# Side-chain chemistry of a nanobody against ribosomal protein bL21c

The site on large ribosomal subunit protein bL21c posed a mixed chemical problem. Its strands and loops placed hydrophobic side chains beside charged groups and exposed backbone, so a binder had to cover nonpolar surface without stranding polar atoms. All structures and binding effects described here were computed, not measured.

Target sequence: MLYAIIEADGKQMWIEPGKYYDVNYIPGEPGDYIQFNKVLVLRQENDIYVGKPCIQSIIIKAKILKHLKSKKITVFKIKPKKNSRKKQGHRQKLTRLLIEEFYNQI

Starting nanobody: QVQLQESGGGLVQAGGSLRLSCTTSGFKSSFTLMSWFRQAPGEEREFVGRINVLDNKPRYADSVKGRFTISRDNAKNTFYLQMNSLKTEDTAVYYCAAYFSSRGEDYWGQGTQVTVSS

Modelled complex:
Amino acid sequence: MLYAIIEADGKQMWIEPGKYYDVNYIPGEPGDYIQFNKVLVLRQENDIYVGKPCIQSIIIKAKILKHLKSKKITVFKIKPKKNSRKKQGHRQKLTRLLIEEFYNQI
Amino acid sequence: QVQLQESGGGLVQAGGSLRLSCTTSGFKSSFTLMSWFRQAPGEEREFVGRINVLDNKPRYADSVKGRFTISRDNAKNTFYLQMNSLKTEDTAVYYCAAYFSSRGEDYWGQGTQVTVSS
Repeated sequence: MLYAIIEADGKQMWIEPGKYYDVNYIPGEPGDYIQFNKVLVLRQENDIYVGKPCIQSIIIKAKILKHLKSKKITVFKIKPKKNSRKKQGHRQKLTRLLIEEFYNQI
Repeated sequence: QVQLQESGGGLVQAGGSLRLSCTTSGFKSSFTLMSWFRQAPGEEREFVGRINVLDNKPRYADSVKGRFTISRDNAKNTFYLQMNSLKTEDTAVYYCAAYFSSRGEDYWGQGTQVTVSS
């Protein structure tokens, strides 16, 4: 079993190689690689490594697959019920990342 | 902590060249993307170009392709924007920005003015 817990978007994220995740927009183009260098926990088979606070030797490489919008968030502007309800859509920009490989940095 | 400082702006005649620098400090964490943006008065900030520091692969806005080149000097922690064949439309405040994945945000410099006269 191979996974890591990293700091991304100011939050902790569980990631596994070969899986994709939607995160807040990253300024880049599809095909660009992004690295995450704040690795808090790493599991490799039967071994688990816990950083204090981070594991300094591990870099997580991710590829931007595409940019997308989140599901619409409906914001109701409610007038008296005898009038009408107006819906406003709001969608946050997201980036889909493919987590490809974990590798040591020296 | 993390600081970016642009320099090299100034007044230049159309057709001329200018090289901007973005010096970075306080970067003990890796970042992947360094971008250049520009903003003319009364306009929205416009993407100029970006370099991925993992492979040194640059990308450019169509409006500057063939005229602008992004490069870096790892020893000096400095990124450059070489601007050739400048046009009056290139007049703007130029900004560099570094993207940090751990925080999910860009860090911006304060900008440097470039003015291209005809």

Numbering runs sequentially along each chain and follows no antibody scheme. In the starting model, CDR1 and CDR2 lay against the target's Asp32–Phe36 strand and the loop before it, while CDR3 also reached the target's Asp9–Gly10 loop. Each design was made from the baseline, the best design up to that point, and compared with it.

## 1. p.Lys57Arg/p.Ser102Asn/p.Arg103Ser

This design was predicted to bind about as tightly as the baseline and was not kept. In CDR3, Asn102 preserved serine's backbone hydrogen bonds with target Asp9 and Gly10 and added bonds to target Asn37. Binder position 57 still had no steady partner, and position 103 still only grazed the target. The extra hydrogen bonds brought no evident net benefit.

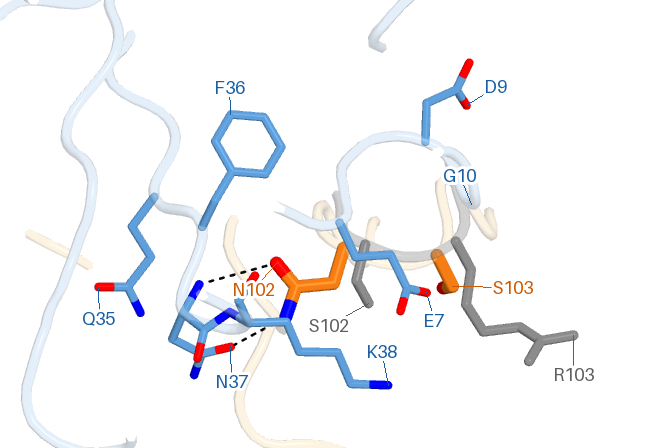
The p.Ser102Asn/p.Arg103Ser changes near target Asp9, Gly10 and Asn37, with old side chains in gray, new ones in orange and target residues in blue. Here and below, any dashes link polar atoms that lie close in one sampled model; the description keeps to bonds found in a majority of the models.

## 2. p.Gly104Asn

With asparagine at CDR3 position 104, the nanobody was predicted to bind more weakly, and the baseline stood. The glycine had only brushed target Asp9. Glycine permits backbone shapes that other residues resist, which may have mattered, but the variant gave no reliable pose to check this against.

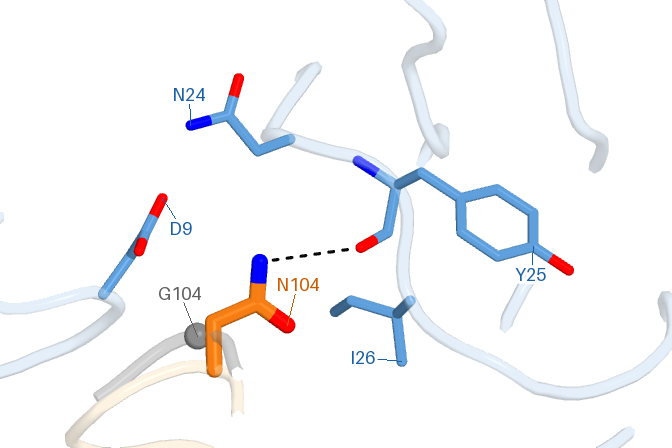
The p.Gly104Asn change beside target Asp9, Asn24, Tyr25 and Ile26.

## 3. p.Arg59Lys/p.Ser102Val

Weaker binding was predicted for this pair, which was dropped. Binder Arg59 had rested against target Glu29 and formed a salt bridge with target Asp32, while binder Ser102 had bonded to the target's Asp9–Gly10 backbone. Lysine lacks arginine's broad hydrogen-bonding group, and branched valine restricts the backbone. Either could have contributed, but the variant could not be placed with confidence.

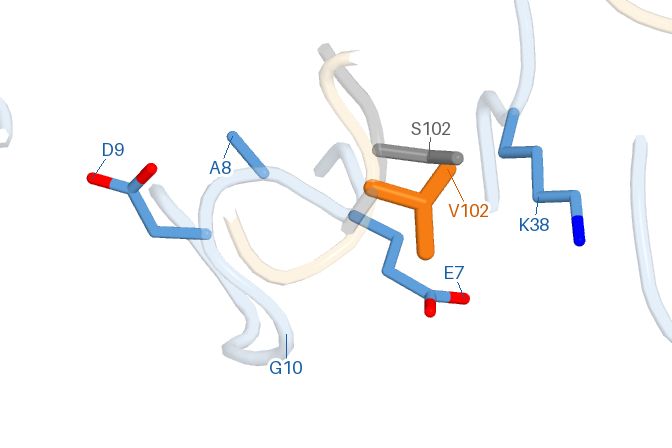
The p.Ser102Val change laid onto the baseline pose, near target Asp9, Gly10 and Lys38.

## 4. p.Leu33Phe/p.Leu54Ile

Replacing these leucines left predicted binding about the same, so the baseline remained. In CDR1, Phe33 kept contact with target Pro27 and Ile34 and extended to Gly28. In CDR2, Ile54 stayed against target Gln35 but exchanged target Tyr33 for Ile34. The packing was rearranged without a clear gain.

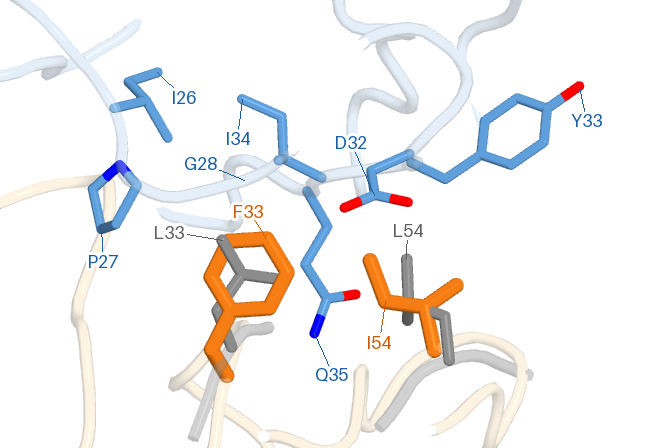
The p.Leu33Phe/p.Leu54Ile changes with target Pro27, Gly28, Tyr33, Ile34 and Gln35.

## 5. p.Leu33Met/p.Ser102Phe

This variant was predicted to bind more weakly and was set aside. Flexible methionine replaced the leucine that had covered target Pro27 and Ile34, and a large ring replaced the serine beside target Asp9 and Gly10. Crowding at binder position 102 was plausible, although no dependable pose emerged and neither change was tested alone.

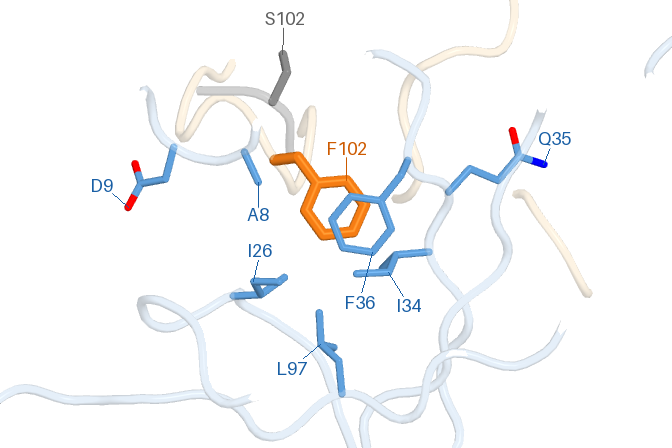
The p.Ser102Phe change with target Asp9, Ile26, Ile34 and Phe36.

## 6. p.Tyr99Met/p.Arg103Thr/p.Asp106Ile

Together, these CDR3 changes weakened predicted binding and were discarded. Binder Tyr99 had lain against target Ile26 and Pro27, whereas binder Arg103 and Asp106 had made only glancing contact. Loss of the aromatic ring was therefore a reasonable suspect, but the variant's placement was too uncertain to confirm it.

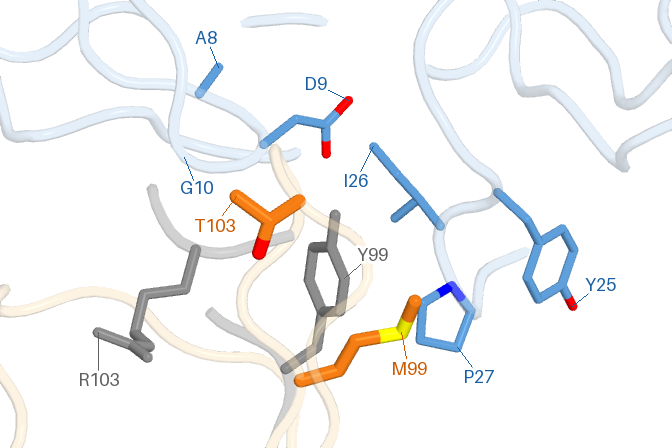
The p.Tyr99Met/p.Arg103Thr changes laid onto the baseline pose, near target Asp9, Ile26 and Pro27.

## 7. p.Ser29Arg/p.Leu33Phe/p.Asp106Tyr

This design was predicted to bind more tightly and became the baseline. Binder Tyr106 settled against target Pro27, which aspartate had scarcely reached. Binder Phe33 covered target Pro27 and Gly28 but left Ile34, and binder Arg29 had no steady partner.

Elsewhere, the CDR1 backbone gained hydrogen bonds to target Gln35 and Asn37, and binder Arg50 traded packing on target Pro27 for a salt bridge with Asp32. Binder Ser101 lost its bonds to target Asp9 and Gln35. Aromatic faces suit proline rings, which may explain the gain, but no single change could be credited.

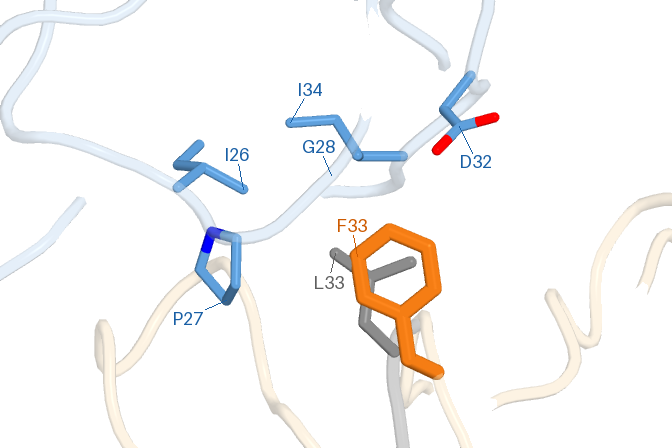
The p.Leu33Phe change with target Pro27, Gly28 and Ile34.

## 8. p.Phe33Leu/p.Arg50Tyr

Predicted binding weakened with this pair, so binder Phe33 and Arg50 stayed. Leucine still touched target Pro27 but no longer Gly28. Tyrosine reached target Gly28 and hydrogen-bonded to Asp32 and the Glu29 backbone, at the cost of the salt bridge. CDR3's hydrogen bonds also shifted. Neutral bonds may have been a poor substitute for positive charge at this acidic patch, though the smaller residue at binder position 33 could also have mattered.

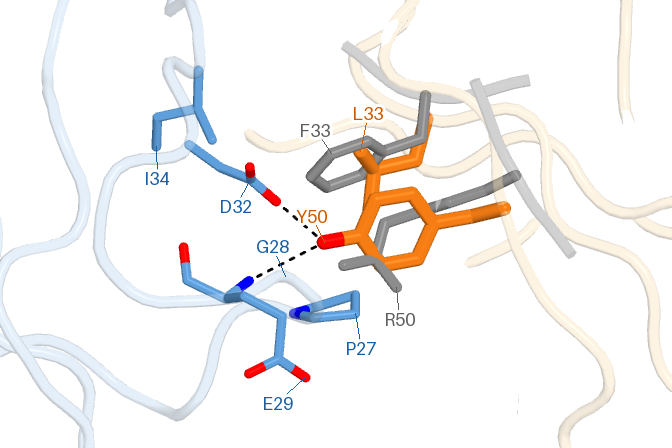
The p.Phe33Leu/p.Arg50Tyr changes near target Pro27, Gly28, Glu29 and Asp32.

## 9. p.Ser30Tyr/p.Leu54Asn/p.Tyr99Phe

The resulting nanobody was predicted to bind far more weakly and was not retained. Binder Ser30 had bonded through its backbone to target Asn37, Leu54 had covered target Tyr33 through Gln35, and Tyr99 had met target Ile26 and Pro27. Making position 54 polar may have sacrificed useful packing. Without a trustworthy pose, however, the added bulk at 30 and the missing hydroxyl at 99 remained candidates too.

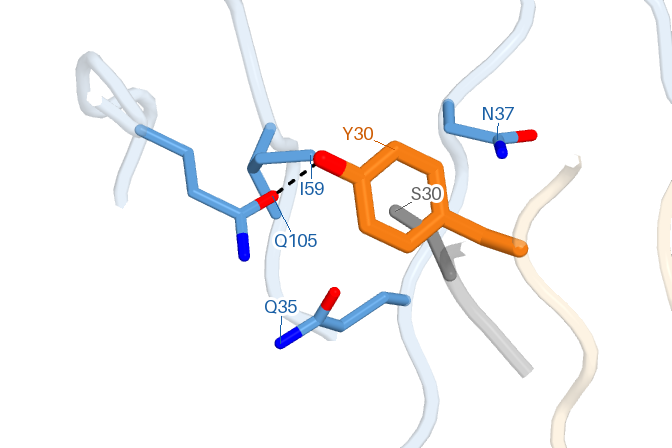
The p.Ser30Tyr change with target Gln35, Asn37, Ile59 and Gln105.

## 10. p.Tyr99Trp

Tryptophan at CDR3 position 99 gave tighter predicted binding and was carried forward. It met the same target residues as tyrosine, Ile26 and Pro27, and its larger ring probably covered them more fully. Binder Phe33 reached target Ile34, and binder Ser101 recovered its bonds to target Asp9 and Gln35, while binder Ser102 lost bonds to target Asn37 and Lys38. Because the change came alone, the gain could be assigned to it.

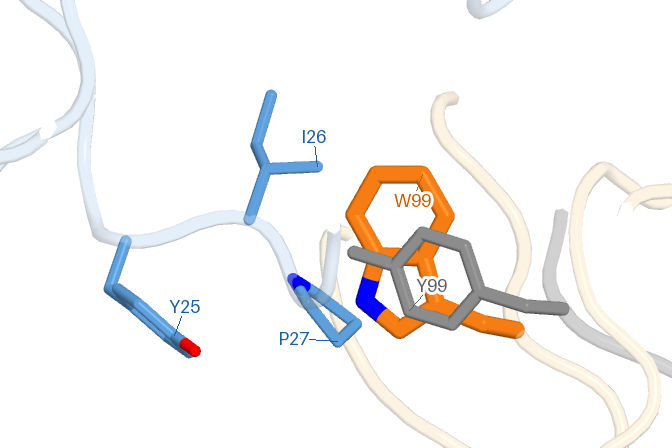
The p.Tyr99Trp change beside target Tyr25, Ile26 and Pro27.

## 11. p.Thr32Ser

Predicted binding was essentially unchanged with serine at CDR1 position 32, and threonine stayed. Serine kept the contact with target Ile34 and gained a hydrogen bond to the target Gln35 backbone, while binder Ser101 lost its own bond there. Among other shifts, binder Arg59 moved its salt bridge from target Glu29 to Asp32. Threonine's methyl group appeared dispensable in this setting.

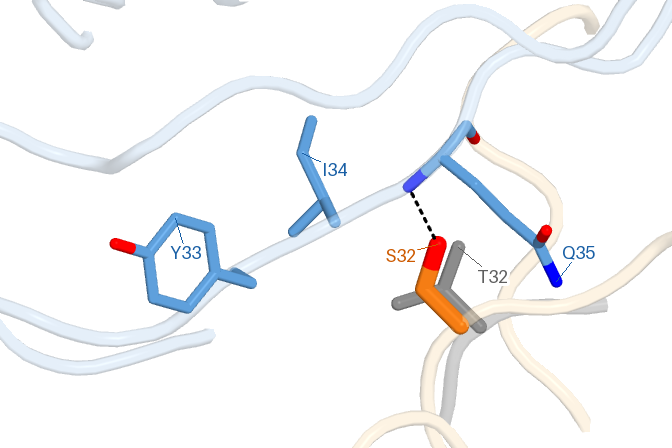
The p.Thr32Ser change beside target Tyr33, Ile34 and Gln35.

## 12. p.Ser101Gln/p.Ser102Tyr

Far weaker binding was predicted when both serines were replaced, and the baseline held. These CDR3 residues had paired their backbone with that of target Asp9 and Gly10, with Ser101 also fitting against target Phe36 and bonding to the Gln35 backbone. Larger side chains probably obstructed this close approach, although the variant yielded no credible pose to show it.

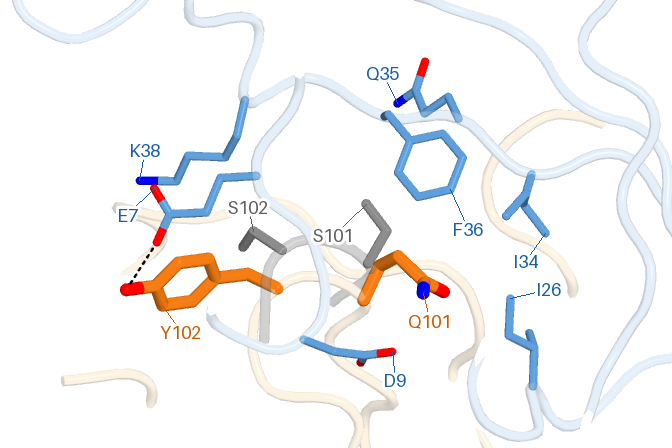
The p.Ser101Gln/p.Ser102Tyr changes with target Asp9, Gln35, Phe36 and Lys38.

## 13. p.Leu54Ile/p.Gly104Asn

This combination was predicted to bind more tightly and became the baseline. Binder Ile54 kept leucine's contacts with target Tyr33 through Gln35. Binder Asn104 pressed against target Asp9 and hydrogen-bonded to the target Tyr25 backbone, where glycine had offered little. Binder Arg29, Thr32 and Trp99 also gained contacts with target Asn37, Gln35 and Ile34, respectively.

Asn104 alone had been unfavorable in design 2, and Ile54 had been part of a neutral pair in design 4. The intervening changes may have positioned CDR3 to use the amide, but the two contributions were not separated.

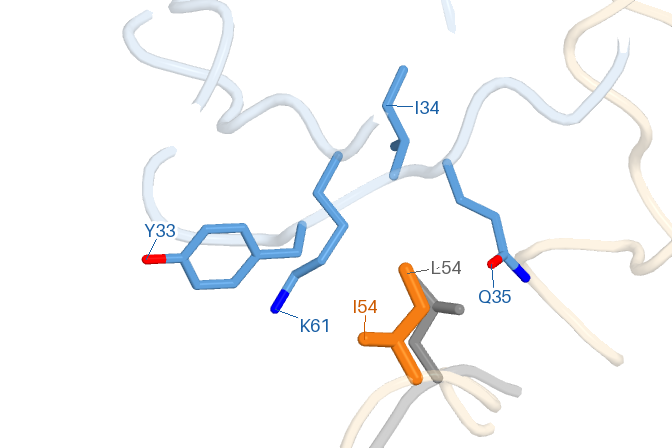
The p.Leu54Ile change with target Tyr33, Ile34, Gln35 and Lys61.

## 14. p.Phe31Leu/p.Asp55Ser/p.Ser102Asn

With these changes the nanobody was predicted to bind far more weakly, and none was kept. Binder position 31 lost its backbone bond to target Gln35, and nearby Arg29 left target Asn37 and Lys38, suggesting that the phenylalanine had supported CDR1's shape. Binder Asn102 kept the backbone bond to target Asp9 but lost that to Gly10. Binder position 55 had no lasting contact either way. The cost could have come from several places.

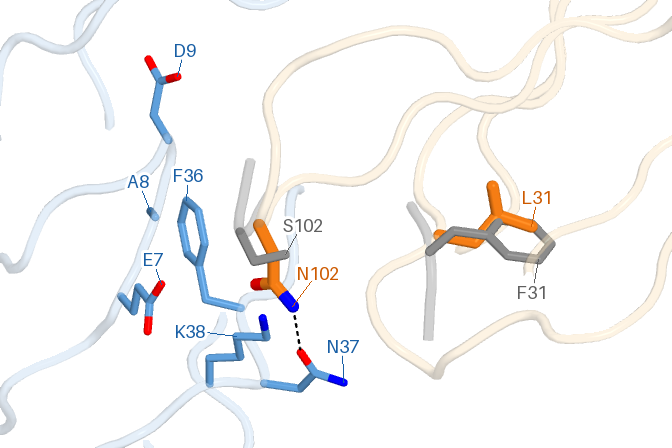
The p.Phe31Leu/p.Ser102Asn changes with target Asp9, Phe36, Asn37 and Lys38.

## 15. p.Thr32Ser/p.Lys57Arg/p.Ser102Asn

The prediction for this set was weaker binding, leaving the baseline in place. Binder Ser32 reproduced threonine's contacts, and Arg57 lost lysine's faint touch on target Asp32. Binder Asn102 gained bonds to the backbone of target Glu7 and Asn37 but lost its pairing with Gly10. CDR1 also gave up contacts with target Asn37 and Lys38, so the new bonds may have come at the expense of neighboring ones.

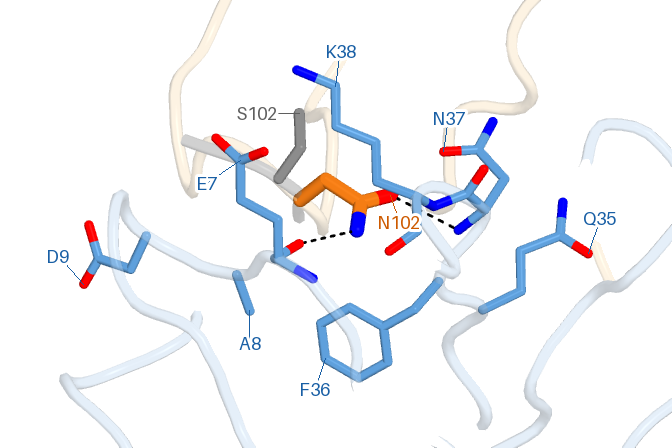
The p.Ser102Asn change among target Glu7, Asp9, Phe36, Asn37 and Lys38.

## 16. p.Lys28Thr/p.Lys57Arg/p.Ser102Asn

This design was predicted to bind more weakly and was not adopted. Binder position 28 had no steady contact before or after, and Arg57 merely skimmed target Gly31. Binder Asn102 kept the pairing with target Asp9 and Gly10 and added a bond to the Glu7 backbone, so local contacts did not explain the result. Losses in CDR1, between Arg29 and target Lys38 and between Phe31 and target Gln35, may have contributed.

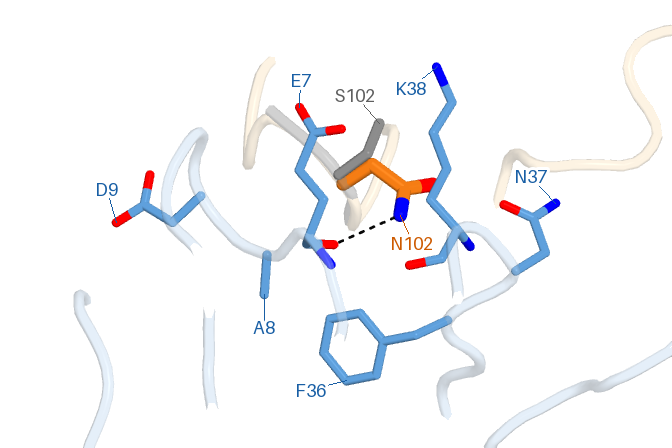
The p.Ser102Asn change near target Glu7, Asp9 and Lys38.

## The final design and what the target favored

Design 13 was the best overall, carrying p.Ser29Arg/p.Leu33Phe/p.Leu54Ile/p.Tyr99Trp/p.Gly104Asn/p.Asp106Tyr. It was predicted to bind far more tightly than the starting nanobody, with moderate confidence in the modelled interface.

Final sequence: QVQLQESGGGLVQAGGSLRLSCTTSGFKRSFTFMSWFRQAPGEEREFVGRINVIDNKPRYADSVKGRFTISRDNAKNTFYLQMNSLKTEDTAVYYCAAWFSSRNEYYWGQGTQVTVSS

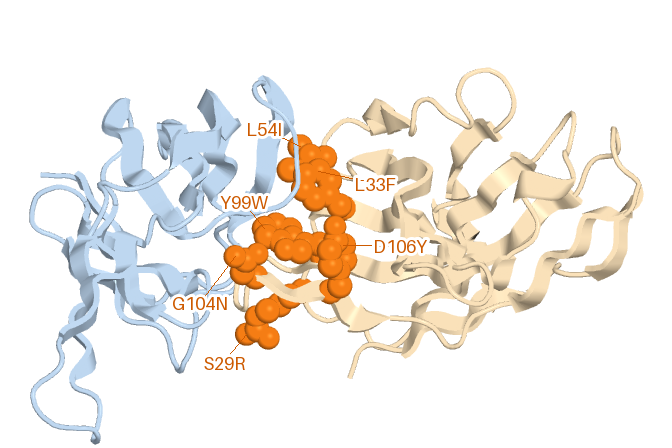
The final complex, with the target in pale blue, the binder in pale orange and side chains that differ from the start as orange spheres.

The predictions favored aromatic cover over target Ile26, Pro27 and Ile34. Binder Trp99 had the clearest support, while Phe33 and Tyr106 arrived within a group. They also favored an aliphatic residue at binder position 54 and arginines at 50 and 59, facing target Glu29 and Asp32. Along the target's Tyr33–Asn37 stretch, hydrogen bonds came from the backbone of binder Ser30 and Phe31, a small hydroxyl residue at 32 and Asn52. Serines at binder positions 101 and 102 suited backbone pairing with target Asp9 and Gly10, and Asn104 was favored only in the later background, together with Ile54.

The predictions argued against bulky or branched residues at binder position 102 and against enlarging 101, although these were tested only in combinations. With the same caveat, they disfavored removing the ring at 31 or 99, the charge at 50 or the hydrophobic side chain at 54. Extra hydrogen bonds were a poor guide on their own: Asn102 often added them, yet no design containing it was predicted to bind more tightly than its baseline.